The surface covered by this binder lay on the PAZ domain of Arabidopsis thaliana Argonaute 4. It comprised an aromatic, nonpolar patch formed by strands and a helix, and a neighboring loop rich in charged residues.

Target sequence: PVVDFLIANQNARDPYSIDWSKAKRTLKNLRVKVSPSGQEFKITGLSDKPCREQTFELKKRNPNENGEFETTEVTVADYFRDTRHIDLQYSADLPCINVGKPKRPTYIPLELCALVP

Starting binder, a helical design of 92 residues: MSKEEERKKAKIYQELLEVYPSPEEKEDFSLLFHGAQGSAQQGLDFRLLYKDPRKAVDEILSRAEEKAKNRPEALKVIKEMREFWDEFLKDQ

In silico complex, binder last:
């Protein structure tokens, strides 16, 4: 898991003592395998807020009466709980891994990511 | 794209959505559509659901294509989705 790598790399006591500025530099351009599917992505960054607080705009399944898709603002943690049925065990209070573009980020909770050697 | 064209595409989307009986299958089709319309997070979410996303895209869209085989406007929407997903997944 990425968190175990960071703890060892920084000789940190626990995940909450990780220096995230340093972690961002260490992780950039490394690749992760994401549970449960095993898909691989390149890390482009970390979110500024923890998964419990970091939001994105989710387009609703069905359009409104005008044929327009309204959006709702959801947190990464709530999204994974509600749509993927994954209750985050520890990473809700940690940054998300960004595997998208910096200006169009795509966030994945840290605990779902393992580094690819 | 005009508001009228957007409404027409949304109506076609709603009709195609009824091809999928379960809420889970409807959600999969929704992710394919919204990903193709520019929602990067929802497109990524679909990729995360499947070990073989290319196969999953083909299976899902083939059902829509069969239902829409005599409806050129619906086939156009599905073709746009296939073009996006073909490109989005080529790095896999």
């Amino acid at each position: 898991p990425v968190v175990d790598f960071l703890i060892a790399n920084q000789n940190a006591r626990d995940p909450y003592s990780i220096d995230w500025s340093k972690a961002k530099r260490t992780l950039k351009n490394l690749r992760v395998k994401v549970s449960p599917s095993g898909q691989e992505f390149k890390i482009t960054g970390l979110s500024d807020k923890p998964c419990r607080e970091q939001t994105f705009e989710l387009k609703k399944r069905n359009p409104n009466e005008n044929g327009e898709f309204e959006t709702t603002e959801v947190t990464v943690a709530d999204y994974f709980r509600d749509t993927r049925h994954i209750d985050l065990q520890y990473s809700a209070d940690l940054p998300c891994i960004n595997v998208g573009k910096p200006k169009r980020p795509t966030y994945i909770p840290l605990e779902l990511c393992a580094l690819v050697p | 794209m005009s508001k009228e064209e957007e409404r027409k595409k949304a109506k076609i989307y709603q009709e195609l959505l009824e091809v999928y009986p379960s809420p889970e299958e409807k959600e999969d089709f929704s992710l394919l559509f919204h990903g193709a319309q520019g929602s990067a997070q929802q497109g990524l979410d679909f990729r995360l659901l499947y070990k073989d996303p290319r196969k999953a895209v083909d299976e899902i869209l083939s059902r829509a294509e069969e239902k829409a085989k005599n409806r050129p406007e619906a086939l156009k929407v599905i073709k746009e989705m296939r073009e996006f997903w073909d490109e989005f997944l080529k790095d896999q």

All structures and binding effects were computed rather than measured. Each step made swaps in the parent, the best binder up to that point.

The first step combined R7K, Q14N and P21S. In binder helix 1, R7 had hydrogen-bonded to the backbone of target N66 and Q14 had rested on target P63; binder P21 had no steady partner. The variant was expected to fall short of the parent in binding and was dropped. K7 touched target N66 and G67 without the hydrogen bond, while N14 kept its contact. That missing bond, and a lost salt bridge between binder E27 and target R61, may explain the decline.

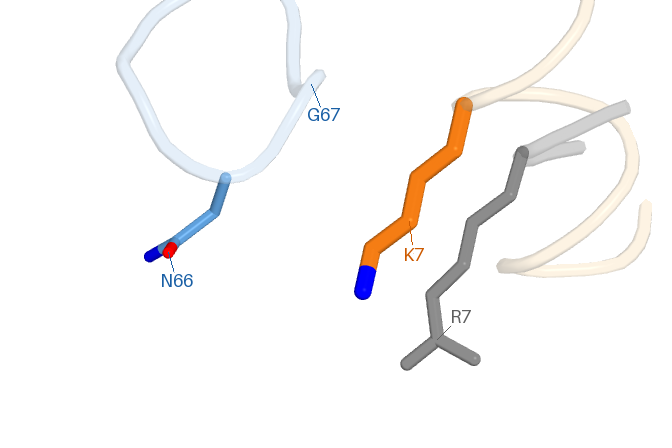
R7K beside target N66 and G67, with the old side chain gray, the new one orange and target residues blue. The close-ups each come from a single predicted structure, whose polar contacts are dashed; a bond that most other predictions lack is treated as absent in the text.

Next came D28A, S39N and D45Y. Only D45, in helix 3, had steadily engaged the target, hydrogen-bonding to its Y79 and forming a salt bridge with its R84. The predicted effect on binding was positive, and this variant became the parent. Y45 nestled against target F56, Y79, F80 and T106 and hydrogen-bonded to the backbone of target Y107. A28 made no steady contact, and N39 only glancing ones. An aromatic ring probably suited this nonpolar patch better than a carboxylate, although Y45 was not tested alone.

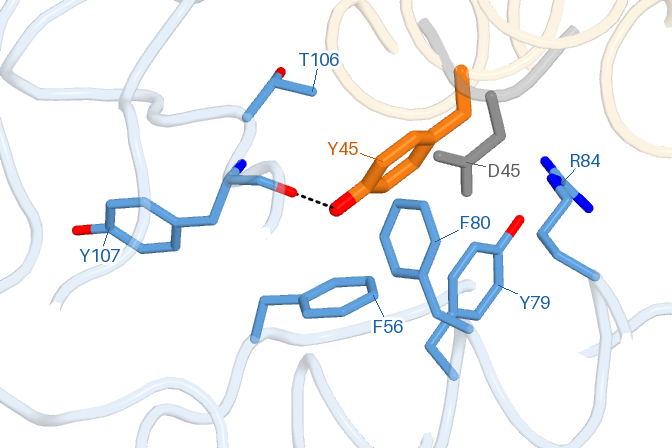
D45Y among target F56, Y79, F80, R84, T106 and Y107.

R7K, A10L and A40W followed. R7 had bonded to target N66, A10 had sat against target P63, G67 and F69, and A40, in helix 3, had grazed target R104. These swaps greatly weakened predicted affinity and were discarded. The binder could not be placed reliably, so crowding by the larger leucine and tryptophan remained only a guess.

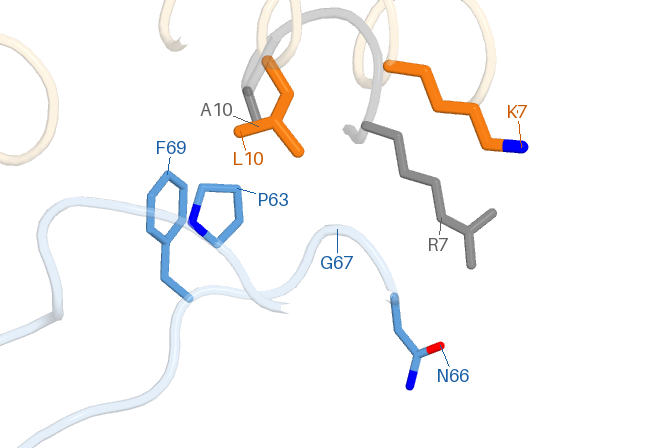
A10L and R7K with target P63, N66, G67 and F69.

Another step paired E27D with R47N. E27, in helix 2, had formed a salt bridge with target R61 and a hydrogen bond with target Y79, while R47, in helix 3, had lain on target F41. Modelled engagement was sharply reduced, and the parent stayed. No dependable arrangement emerged, though both shorter side chains may have struggled to reach their partners.

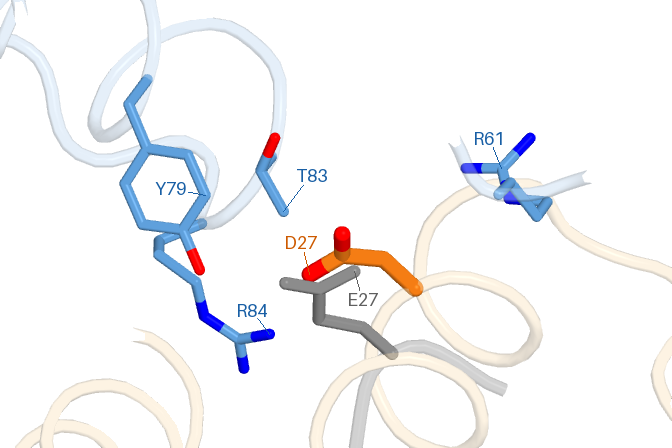
E27D with target R61, Y79, T83 and R84.

Y13F and H34L altered residues in helices 1 and 2 that had touched target F69 and hydrogen-bonded to the target backbone, at R61 and K60 respectively. The variant was expected to roughly equal the parent in binding and was not adopted. Both bonds vanished, but F13 lay against target R61 and F69, and L34 against target K59 and F69. Packing may have mattered more than those bonds, or new contacts, including a salt bridge from binder R7 to target E68, compensated.

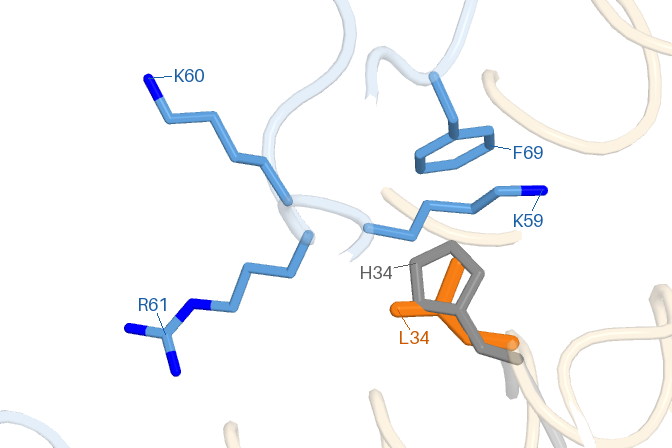
H34L beside target K59, K60, R61 and F69.

Then came P23E and V57A. The backbone of P23, in helix 2, had hydrogen-bonded to target R61; V57, in helix 4, had no lasting target contact. The computed effect on binding was slightly positive, and both swaps were carried forward. E23 formed a salt bridge with target R61, while A57 stayed unengaged. Extra negative charge beside that arginine plausibly supplied the small gain.

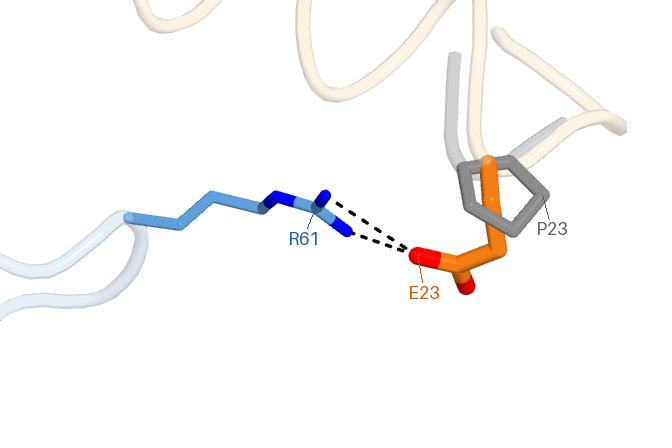
P23E beside target R61.

The next step joined Y13F, E23P and R47I. Y13 had bonded to the backbone of target R61, E23 had paired with its charge, and R47 had covered target F41. Predicted affinity weakened, so the parent was retained. F13 touched only target F69, P23 scarcely reached target R61, and I47 shifted to target Q39. Since Y13F had been tolerated alongside H34L, the lost salt bridge and F41 contact seemed likelier causes.

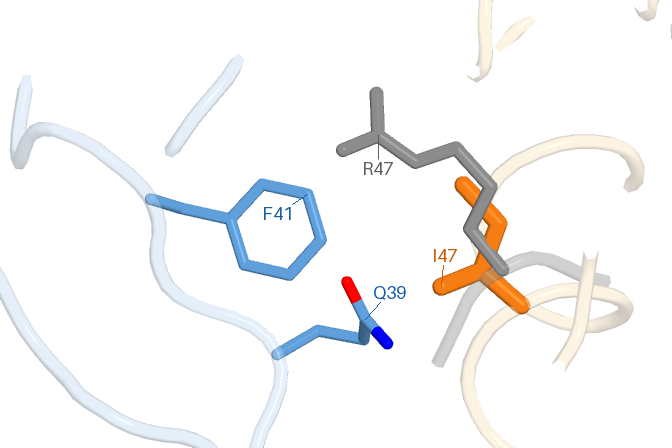
R47I with target Q39 and F41.

Y13W, H34Y and G38S were tried together. Y13 and H34 had held the target loop around R61 and F69, while G38, in a binder loop, had brushed target R104. Modelled engagement fell far below the parent's, and the swaps were set aside. Both larger rings kept their hydrogen bonds, and the S38 backbone bonded to target R104, so these contacts did not explain the drop. Added bulk may have disturbed the fit nearby, as binder K26 and S30 lost touch with target R61.

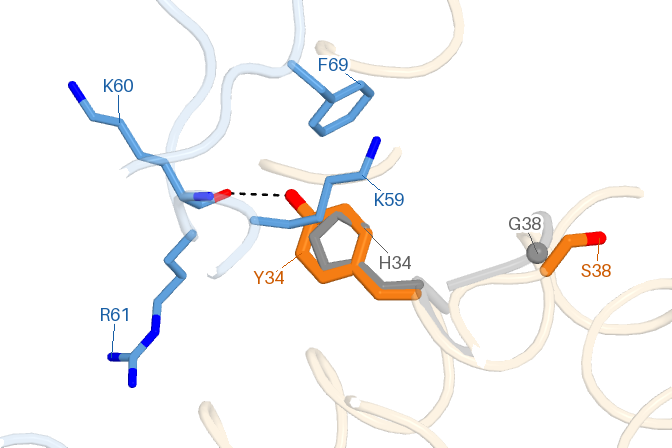
H34Y and G38S with target K59, K60, R61 and F69.

E23Y and K26W changed helix 2, where E23 had made its salt bridge to target R61 and K26 had leaned on the same arginine. The variant was expected to bind far less well than the parent and went no further. Both rings met target R61, with Y23 hydrogen-bonding to it and also touching target T83. However, the charge pairing at 23 was gone, and binder L17 and S30 lost contact with the arginine, suggesting that bulky rings fitted poorly around it.

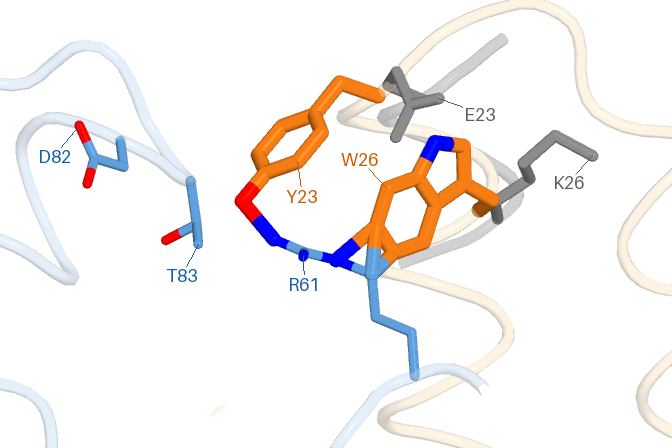
E23Y and K26W near target R61, D82 and T83.

K8L and E66K, in helices 1 and 4, replaced residues without steady target contacts. The predicted effect on binding was positive, making this the new parent. Neither new side chain engaged the target. Elsewhere, binder N39 and Q41 gained hydrogen bonds to the backbones of target E57 and Y107, and binder L44 reached target V99. An indirect effect on the helices was possible, but the contacts gave no direct explanation.

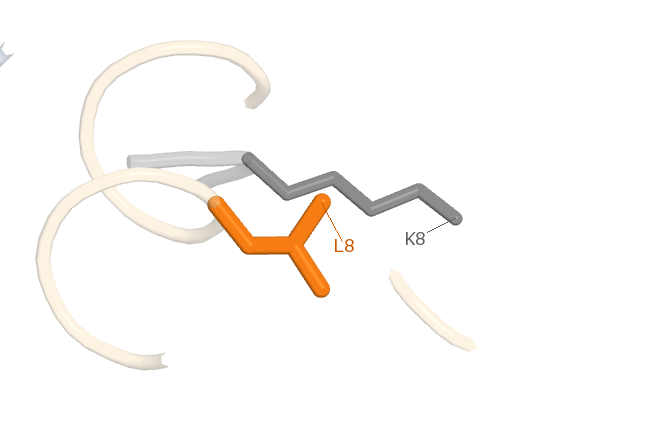
K8L, with no target residue close enough to be drawn.

E6H, A40T and Y45R came next. E6, in helix 1, had skimmed target G67, and A40 target R104 and T106, whereas Y45 had occupied the aromatic patch. The swaps greatly weakened computed affinity and were rejected. H6 and T40 gained hydrogen bonds to target G67 and R104, but R45 retained only target F56. A charged side chain probably replaced the ring's packing poorly.

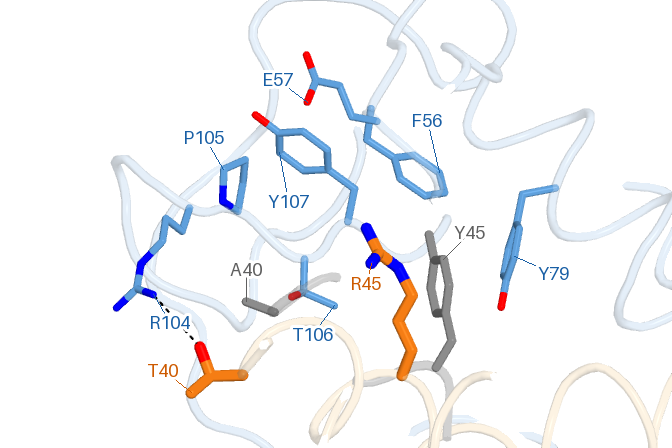
Y45R and A40T with target F56, Y79, R104, T106 and Y107.

H34T was then paired with Y45I. H34 had contacted target K59, K60 and F69, and Y45 target F56, Y79, F80 and Y107. Predicted engagement was much reduced, leaving the parent in place. T34 kept its packing without the hydrogen bond, while I45 touched only target L58. Nonpolar character alone seemed insufficient at binder position 45, though T34 could have shared the blame.

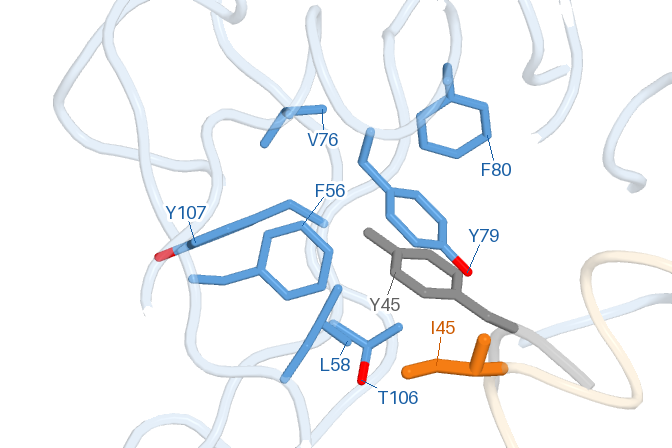
Y45I among target F56, L58, Y79, F80 and Y107.

A further step combined H34V, N39K and Q42E. The old residues had hydrogen-bonded along the target backbone, at K60, E57 and K59 respectively. The variant was expected to fall far short of the parent in binding and was not kept. V34 lost its bond, K39 bonded through its backbone to target R104 instead, and E42 kept its bond but stopped packing against target K59. Loosening this whole stretch at once may have caused the loss.

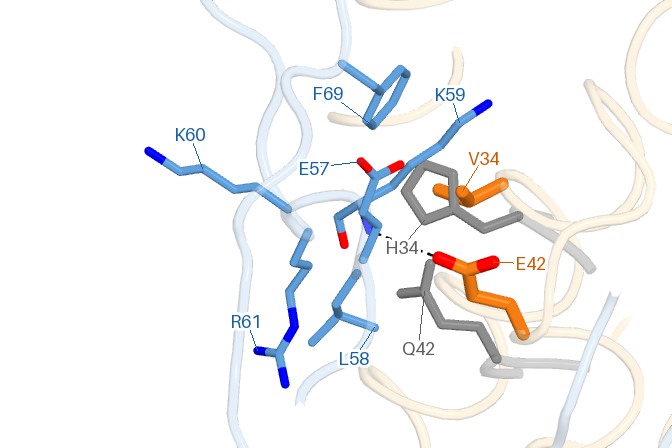
H34V and Q42E beside target E57, L58, K59, K60, R61 and F69.

Y45D and L49I changed helix 3, where Y45 had filled the aromatic patch and L49 had rested on target R84. The modelled effect on binding was strongly negative, and the parent stood. D45 recovered its polar contacts with target Y79 and R84 but gave up target F56, F80 and Y107. Because I49 still touched target R84, removal of the ring was the likelier cause.

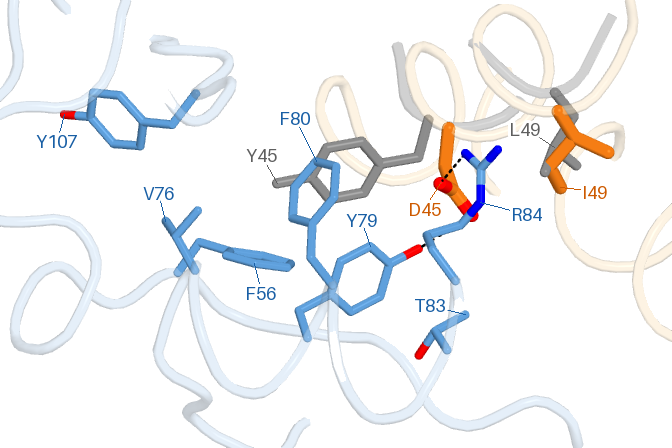
Y45D and L49I with target F56, Y79, F80, R84 and Y107.

The best design overall carried K8L, P23E, D28A, S39N, D45Y, V57A and E66K. It was predicted to bind far better than the start, with a confidently modelled interface.

Final sequence: MSKEEERLKAKIYQELLEVYPSEEEKEAFSLLFHGAQGNAQQGLYFRLLYKDPRKAADEILSRAEKKAKNRPEALKVIKEMREFWDEFLKDQ

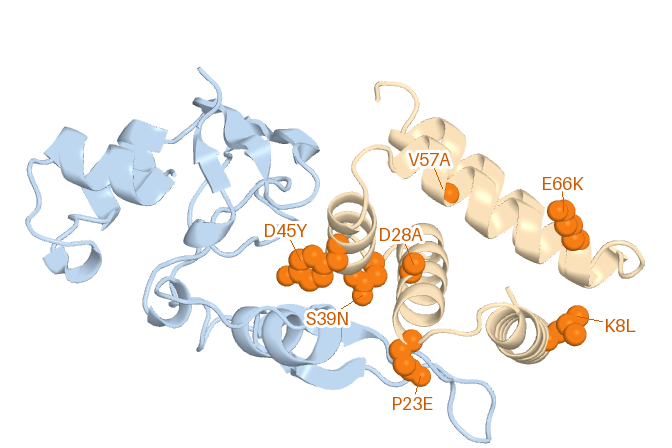
The final complex, with the target pale blue, the binder pale orange and side chains that differ from the start as orange spheres.

The predictions favored a binder whose helix 3 covered the nonpolar patch. Tyrosine at 45 combined aromatic packing with a hydrogen bond to the target backbone, while binder L44 and L48, never varied, lay against target F41 and I108. Around target R61, the favored arrangement had glutamates at binder positions 23 and 27. Binder N39, Q41 and Q42 supplied neutral polar groups to the target backbone, and binder A10, Y13 and H34 gathered around target F69, with phenylalanine at 13 and leucine at 34 tolerated together.

The predictions disfavored variants with arginine, isoleucine or aspartate at binder position 45, greater bulk against the target loop, or shorter side chains at 7, 27 and 47. Because swaps always came in groups, each preference remained an inference.